The target was a peptidase metallopeptidase domain-containing protein from Pseudomonadota: MLSRMAGVAIGLSVVLLNQTGAALAQPALPAGKIIEQDFGTIVRLSKWPGTTIAVCWESSQSTDRQLREVVKRAVEDTWQRNSALHFEGWQACQAASPGIHIRVAEDHPHTKRVGRYLDQMQDGMVLNFRPERWRPSCHWQLEFCVAAIAVHEFGHAIGFTHEQNRPDAPEECKADSQGIRGDYLVTRYDPSSIMNYCNPVWIGDGKLSQLDIASVRTVYGAPVVSAVHPSP

The starting design was a 76-residue minibinder: SEYEEKKEKAYDTLQSLIDTLAGKTLKEGFEEIKNSPNVEESIKALKETLEFIKENGIGDEDVIEILEMAIEYLEQ

This is the structural model for those sequences.
């Protein structure tokens, strides 16, 4: 009996085999976990079906325009630039607007669902443009804090979970776990991930780690970057 | 609308499945559901979600496959 119709794993192997020299890092999970692992089940359940994801603002006060642009650019310069993802729209939401709905509120920043289940969800993502209440250093770095938090929340919005919630995370990091546990099979535990609240650098300084980049490329594809040189 | 209410219920069920599976193997997560006092309600919710996803063409192979695996495991 040929049960090899589950060639999805073969397809992933073919992608890895087709890359020369700079192949994506294989998940470096503990051996026991690999044998019994969910094979990236969280991202398989939650990834968007395509690479173009709509974004809209449920509340767009004119006074927030600059910080909305900061969020847009931060997401474009990280998740979008390093993958085949394209985030489009960024206008005010209408009732049936597709994609990620962002509410700016004086509340803890969060994402109510992971990945595609945010599609058309009212208040699906909540951002806070006054973060100094929770992170006093943000008093002097407002745009950086807003950007870094937005990049983190967009990691959830595209299907990723908190790195410090992984079973293979250091025990001291597990005591501070928040939200959904991490997905073992995309990459190994990454202390420098933007998705890791136990990162020794606060939210990775708003930057994707090399493993974050490997993860988003594995799930959504590499950027379409031609050999065309930018004109100086 | 009835469609939007069914969609939200299906998406909540899928999010609950994600929450249960996070940090676990498929077997560990399915066992947690199977051993819950509400397993029959969970099976019903998963079946309704699978039906809705298939009827409306909004799932992909991975979502359908994982839902089918869960239902099969829970009904053993």

The site centred on two helical stretches of the target, T41 to S46 and R116 to Y117, and their neighbouring loops. It offered a hydrophobic patch (target I42, L45 and Y117) bordered by positive charges (target R44, K47, R113 and R116), which the binder met mainly with helices 1 and 4 and the loop before helix 4.

All structures and outcomes here were computed, and none was measured. Each design was compared with the template, the best design up to that point. Residues belong to the binder unless marked as the target's.

## Design 1: L14A

With L14A, the modelled interface deteriorated sharply. L14, in helix 1, had rested against target Y117, and the alanine variant could not be placed reliably. Shortening the side chain may have removed hydrophobic support that this template needed.

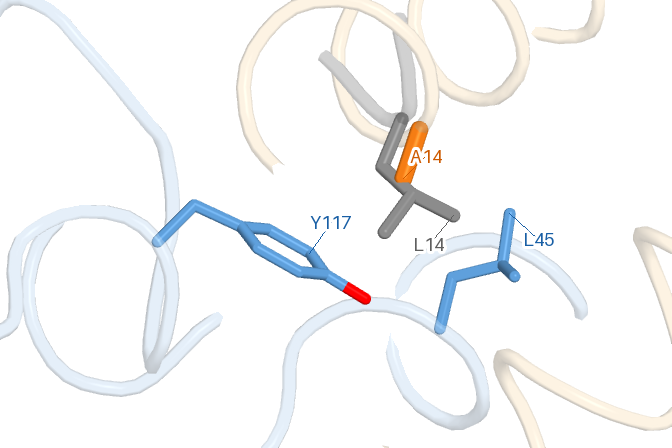
L14A on the template's pose near target L45 and Y117, with the old side chain gray, the new one orange and target residues blue. Each close-up shows one of several predicted models, with close polar atoms joined by dashes; only those that persist from model to model count as bonds in the text.

## Design 2: E65Q

E65Q left predicted affinity essentially unchanged, and the template was kept. E65, in helix 4, had formed a salt bridge with target R44, whereas the neutral glutamine found no lasting partner. The binder shifted, and I66 also lost touch with that arginine, suggesting that both contacts were dispensable.

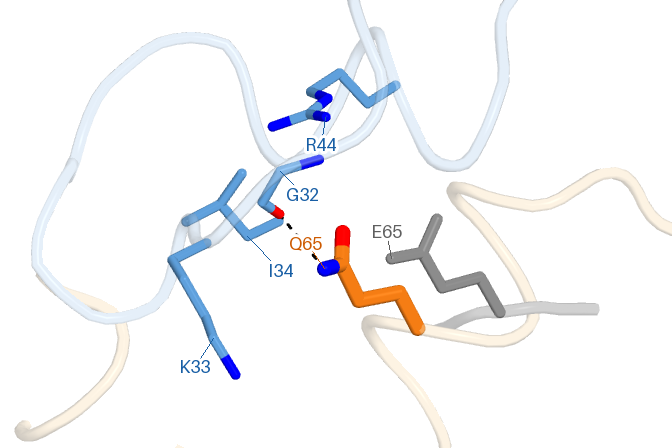
E65Q with target K33 and R44.

## Design 3: K24R, D60Q

K24R and D60Q together gave a large predicted loss. Both positions lay in loops: K24 near the like-charged target R181, and D60 in salt bridges with target K47 and R116. No dependable binding mode emerged. Arginine kept the potential repulsion while glutamine removed an attraction, and either could have contributed.

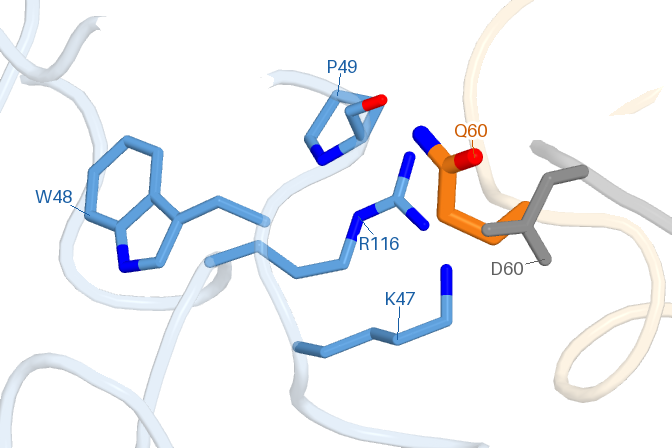
D60Q on the template's pose, near target K47 and R116.

## Design 4: G59S

The G59S design underperformed in silico. G59 had only grazed target R116, and with serine the binder's position became uncertain. Glycine permits unusual backbone angles, which may have helped this loop present I58 and D60 to that arginine.

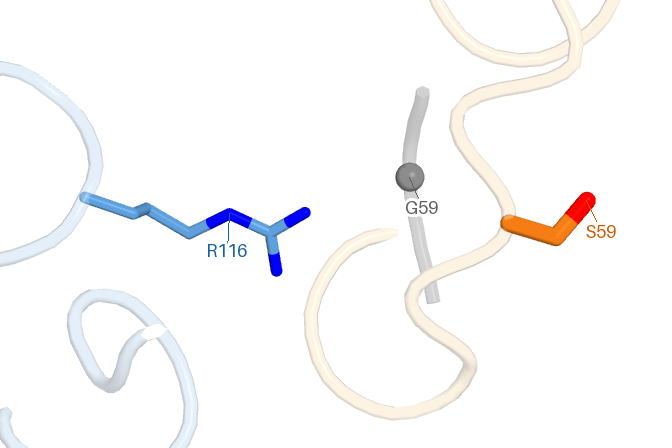
G59S on the template's pose, beside target R116.

## Design 5: Q15M, I58P, D60A

Predicted affinity was much lower with Q15M, I58P and D60A. Q15, in helix 1, had lain against target R113 and hydrogen-bonded to the backbone of target V114. The I58 backbone had hydrogen-bonded to target R116, and D60 had paired with target K47 and R116. The variant had no reliable placement. Methionine and alanine lack the original polar groups and proline constrains the backbone, so there were three plausible causes.

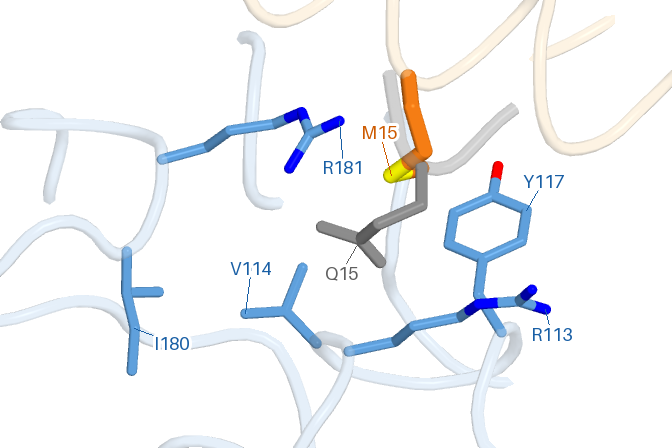
Q15M with target R113, V114 and Y117.

## Design 6: K9E, K24R, I64V

The combination of K9E, K24R and I64V was expected to hurt considerably. K9 (helix 1) and I64 (helix 4) had made no persistent target contact, K24 had been near target R181, and the new complex was poorly defined. K24R had now appeared in two large losses, though never alone, and the contacts did not settle the cause.

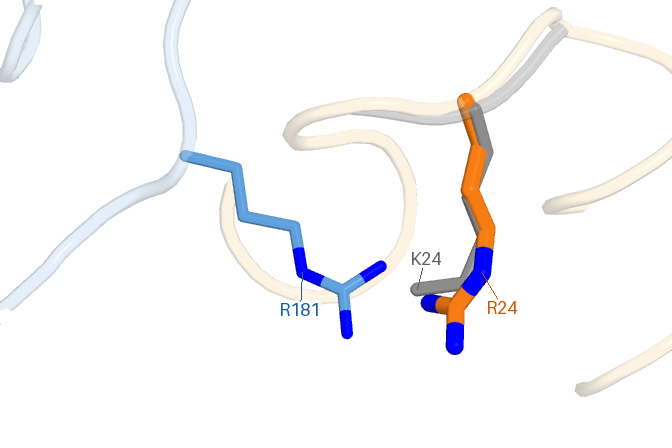
K24R on the template's pose, near target R181.

## Design 7: M69A

M69A improved the modelled interface and was carried into the template. Neither residue at this helix 4 position held a contact with the target. The binder moved, giving up the contacts of E65 and I66 with target R44. This agreed with design 2 that they were expendable, but did not explain the gain.

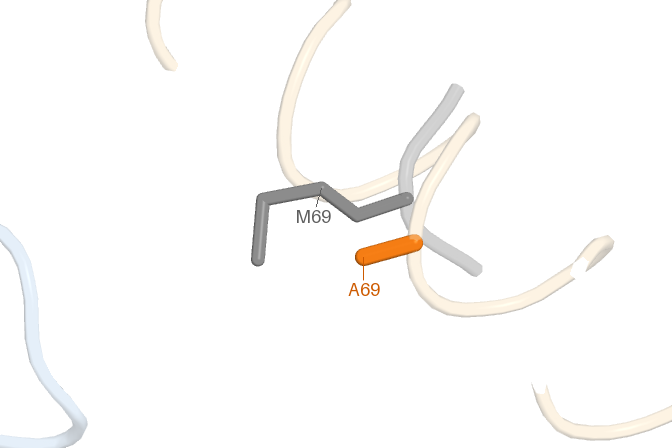
M69A, with no target residue close enough to be drawn.

## Design 8: Y11R, I18P, D19E

Y11R, I18P and D19E, all in helix 1, produced a steep predicted loss. Y11 had packed against target Y117, I18 against target I42, L45 and Y117, and D19 had just brushed target I180. No convincing complex was obtained. Proline could have broken the helix at the hydrophobic patch, and arginine put a positive charge in an already basic region, but their effects were not separated.

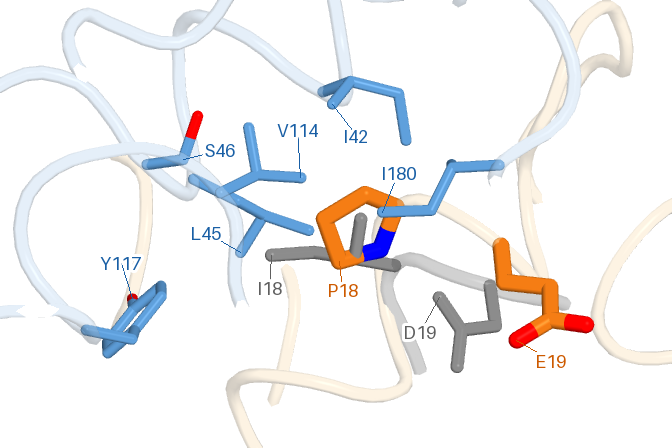
I18P and D19E on the template's pose, with target I42, L45, Y117 and I180.

## Design 9: L14A

L14A, now on the template carrying A69, again underperformed badly in silico. Leucine had still contacted target Y117, and the alanine variant again lacked a well-defined position. This template, too, appeared to rely on the larger side chain.

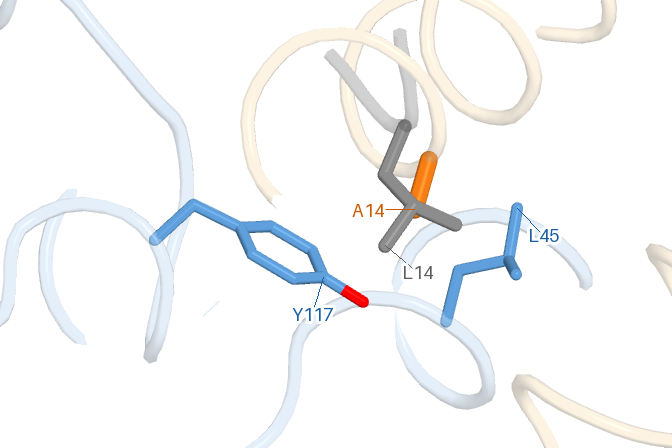
L14A on the template's pose, near target L45 and Y117.

## Design 10: K27E, V39K, I58L

Predicted affinity was higher with K27E, V39K and I58L, and all three entered the template. The binder shifted, and position 27 in helix 2, previously without a steady partner, lightly touched target P27 and L29. Position 39 in helix 3 had no stable contact before or after. In the loop, the I58 backbone hydrogen bond to target R116 gave way to a glancing contact from L58. These small differences did not account for the gain.

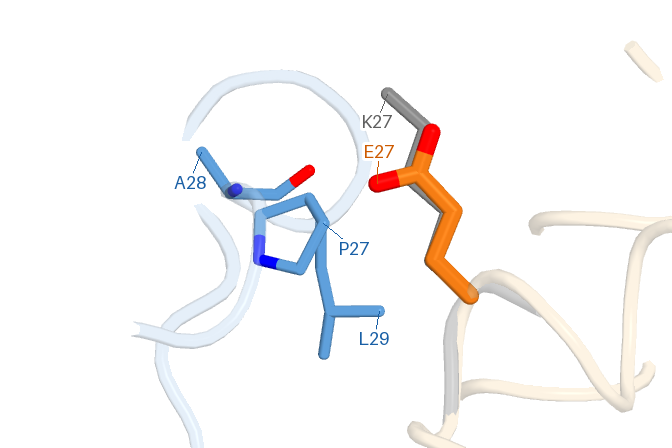
K27E near target P27, A28 and L29, with the old binder laid onto the new pose.

## Design 11: E4K, S16R, E51K

The design with E4K, S16R and E51K outperformed the template in silico and replaced it. In helix 1, K4 gained slight contact with target A95 and Q120, while R16 lost the serine's faint contact with target I10. Position 51, in helix 3, remained without a target partner. The binder moved again, and K24 was no longer close to target R181. Relief of that repulsion may have helped, although no single change could be credited.

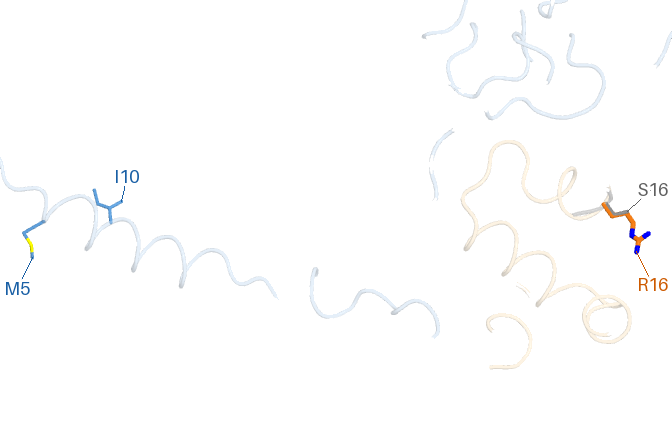
S16R with target M5 and I10.

## Design 12: A22P

With A22P, predicted affinity was far lower. A22, in the loop after helix 1, had sat against target R181, and the proline variant could not be positioned with confidence. The rigid ring may have distorted the turn or crowded the target.

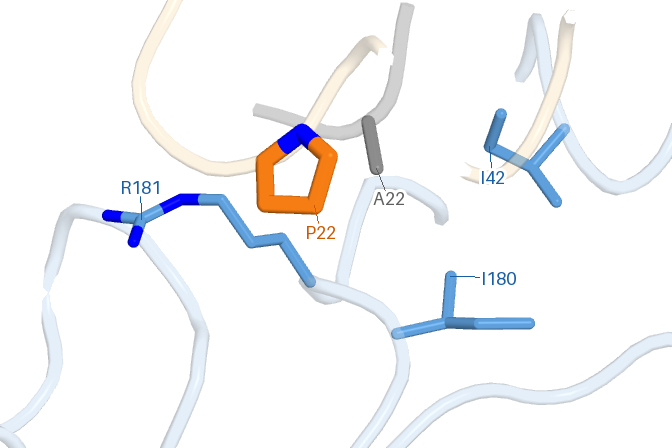
A22P on the template's pose, near target I42, I180 and R181.

## Design 13: I18Y, Y73I

I18Y with Y73I was expected to hurt substantially. I18 had nestled among target I42, L45 and Y117, while Y73, in helix 4, had lain against target P30. The resulting binding mode was uncertain. Tyrosine may have been too bulky and polar at position 18, and isoleucine lacked the flat ring that suits packing against proline.

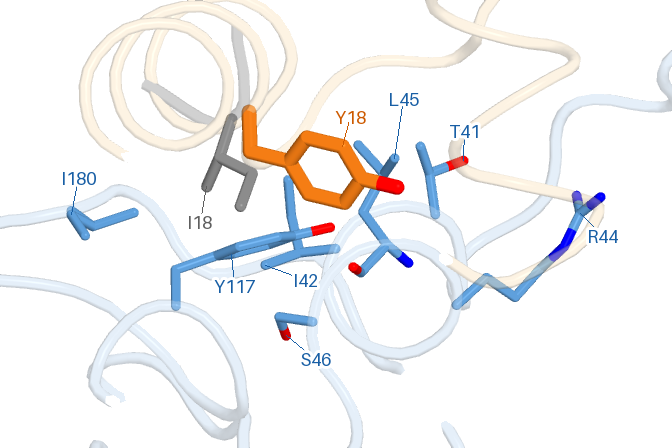
I18Y on the template's pose, among target I42, L45 and Y117.

## Design 14: L14A, T20I

L14A together with T20I gave a predicted gain, and both were adopted. A14 kept the leucine's contact with target Y117, while position 20, also in helix 1, had no lasting target contact as either residue. Alanine was thus tolerated here, unlike in designs 1 and 9. T20I or the changes and shifts from designs 10 and 11 may have compensated, but the contacts did not show how.

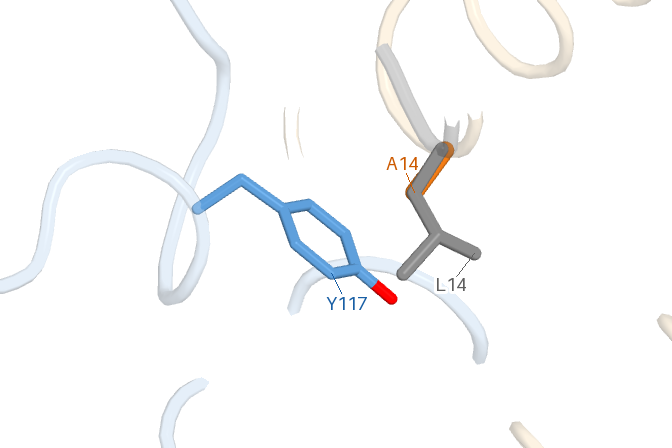
L14A beside target Y117.

## Design 15: I18Y, E68Q, E72L

The modelled interface deteriorated greatly with I18Y, E68Q and E72L. I18 had filled the patch of target I42, L45 and Y117. In helix 4, E68 had formed a salt bridge with target K33, and E72 had rested on target P30. No trustworthy placement remained. The repeat with I18Y pointed to a poor fit for tyrosine, although losing the helix 4 charges could also have mattered.

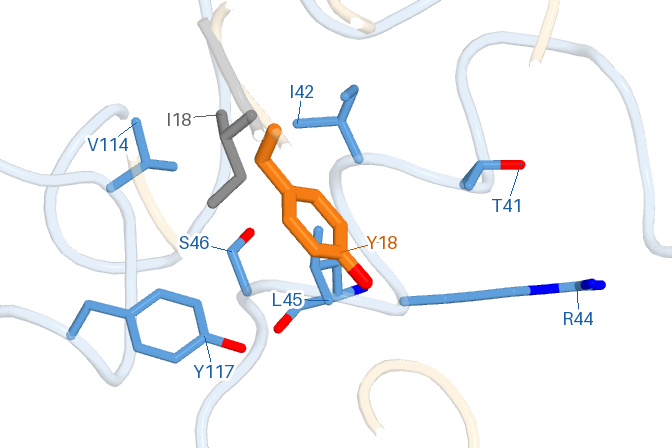
I18Y on the template's pose, with target I42, R44, L45 and Y117.

## The final design

Design 14 was the best overall. It carried E4K, L14A, S16R, T20I, K27E, V39K, E51K, I58L and M69A, had a confidently modelled interface, and far outperformed the start in silico.

Its sequence was: SEYKEKKEKAYDTAQRLIDILAGKTLEEGFEEIKNSPNKEESIKALKETLKFIKENGLGDEDVIEILEAAIEYLEQ

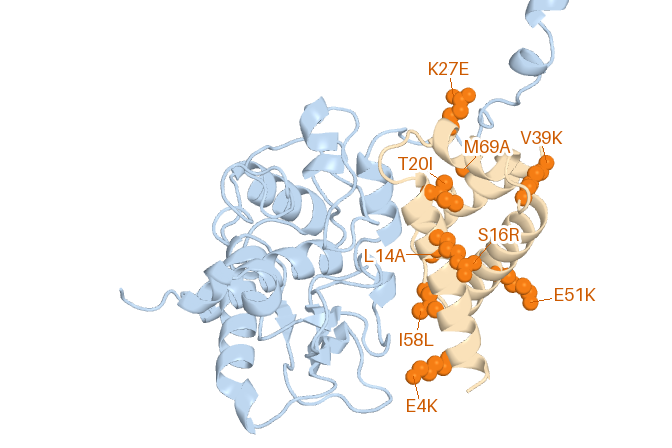
The final complex, with the target pale blue, the binder pale orange and side chains that differ from the start as orange spheres.

## What the predictions favored

The predictions favored a hydrophobic centre, with I18 against target I42, L45 and Y117, Y11 and A14 against target Y117, and L17, V63 and I66 against target L45. Whether position 14 could be small depended on the rest of the binder. At the edge, F30 and Y73 covered target L29, and E72 and Y73 met target P30.

Around this centre, the final model matched basic residues with acidic ones: E8 and D12 with target R113, D60 with target R116, and E68 with target K33. K7 paired with target D119, Q15 hydrogen-bonded to the backbone of target V114, and the L58 backbone bonded to target R116. Most of these contacts were never tested singly, and the E65 salt bridge to target R44 was dispensable.

The predictions argued against proline at position 22 and serine in place of G59. Less directly, since other changes accompanied them, they also disfavored proline or tyrosine at 18, proline at 58, arginine at 24 and a neutral residue at 60.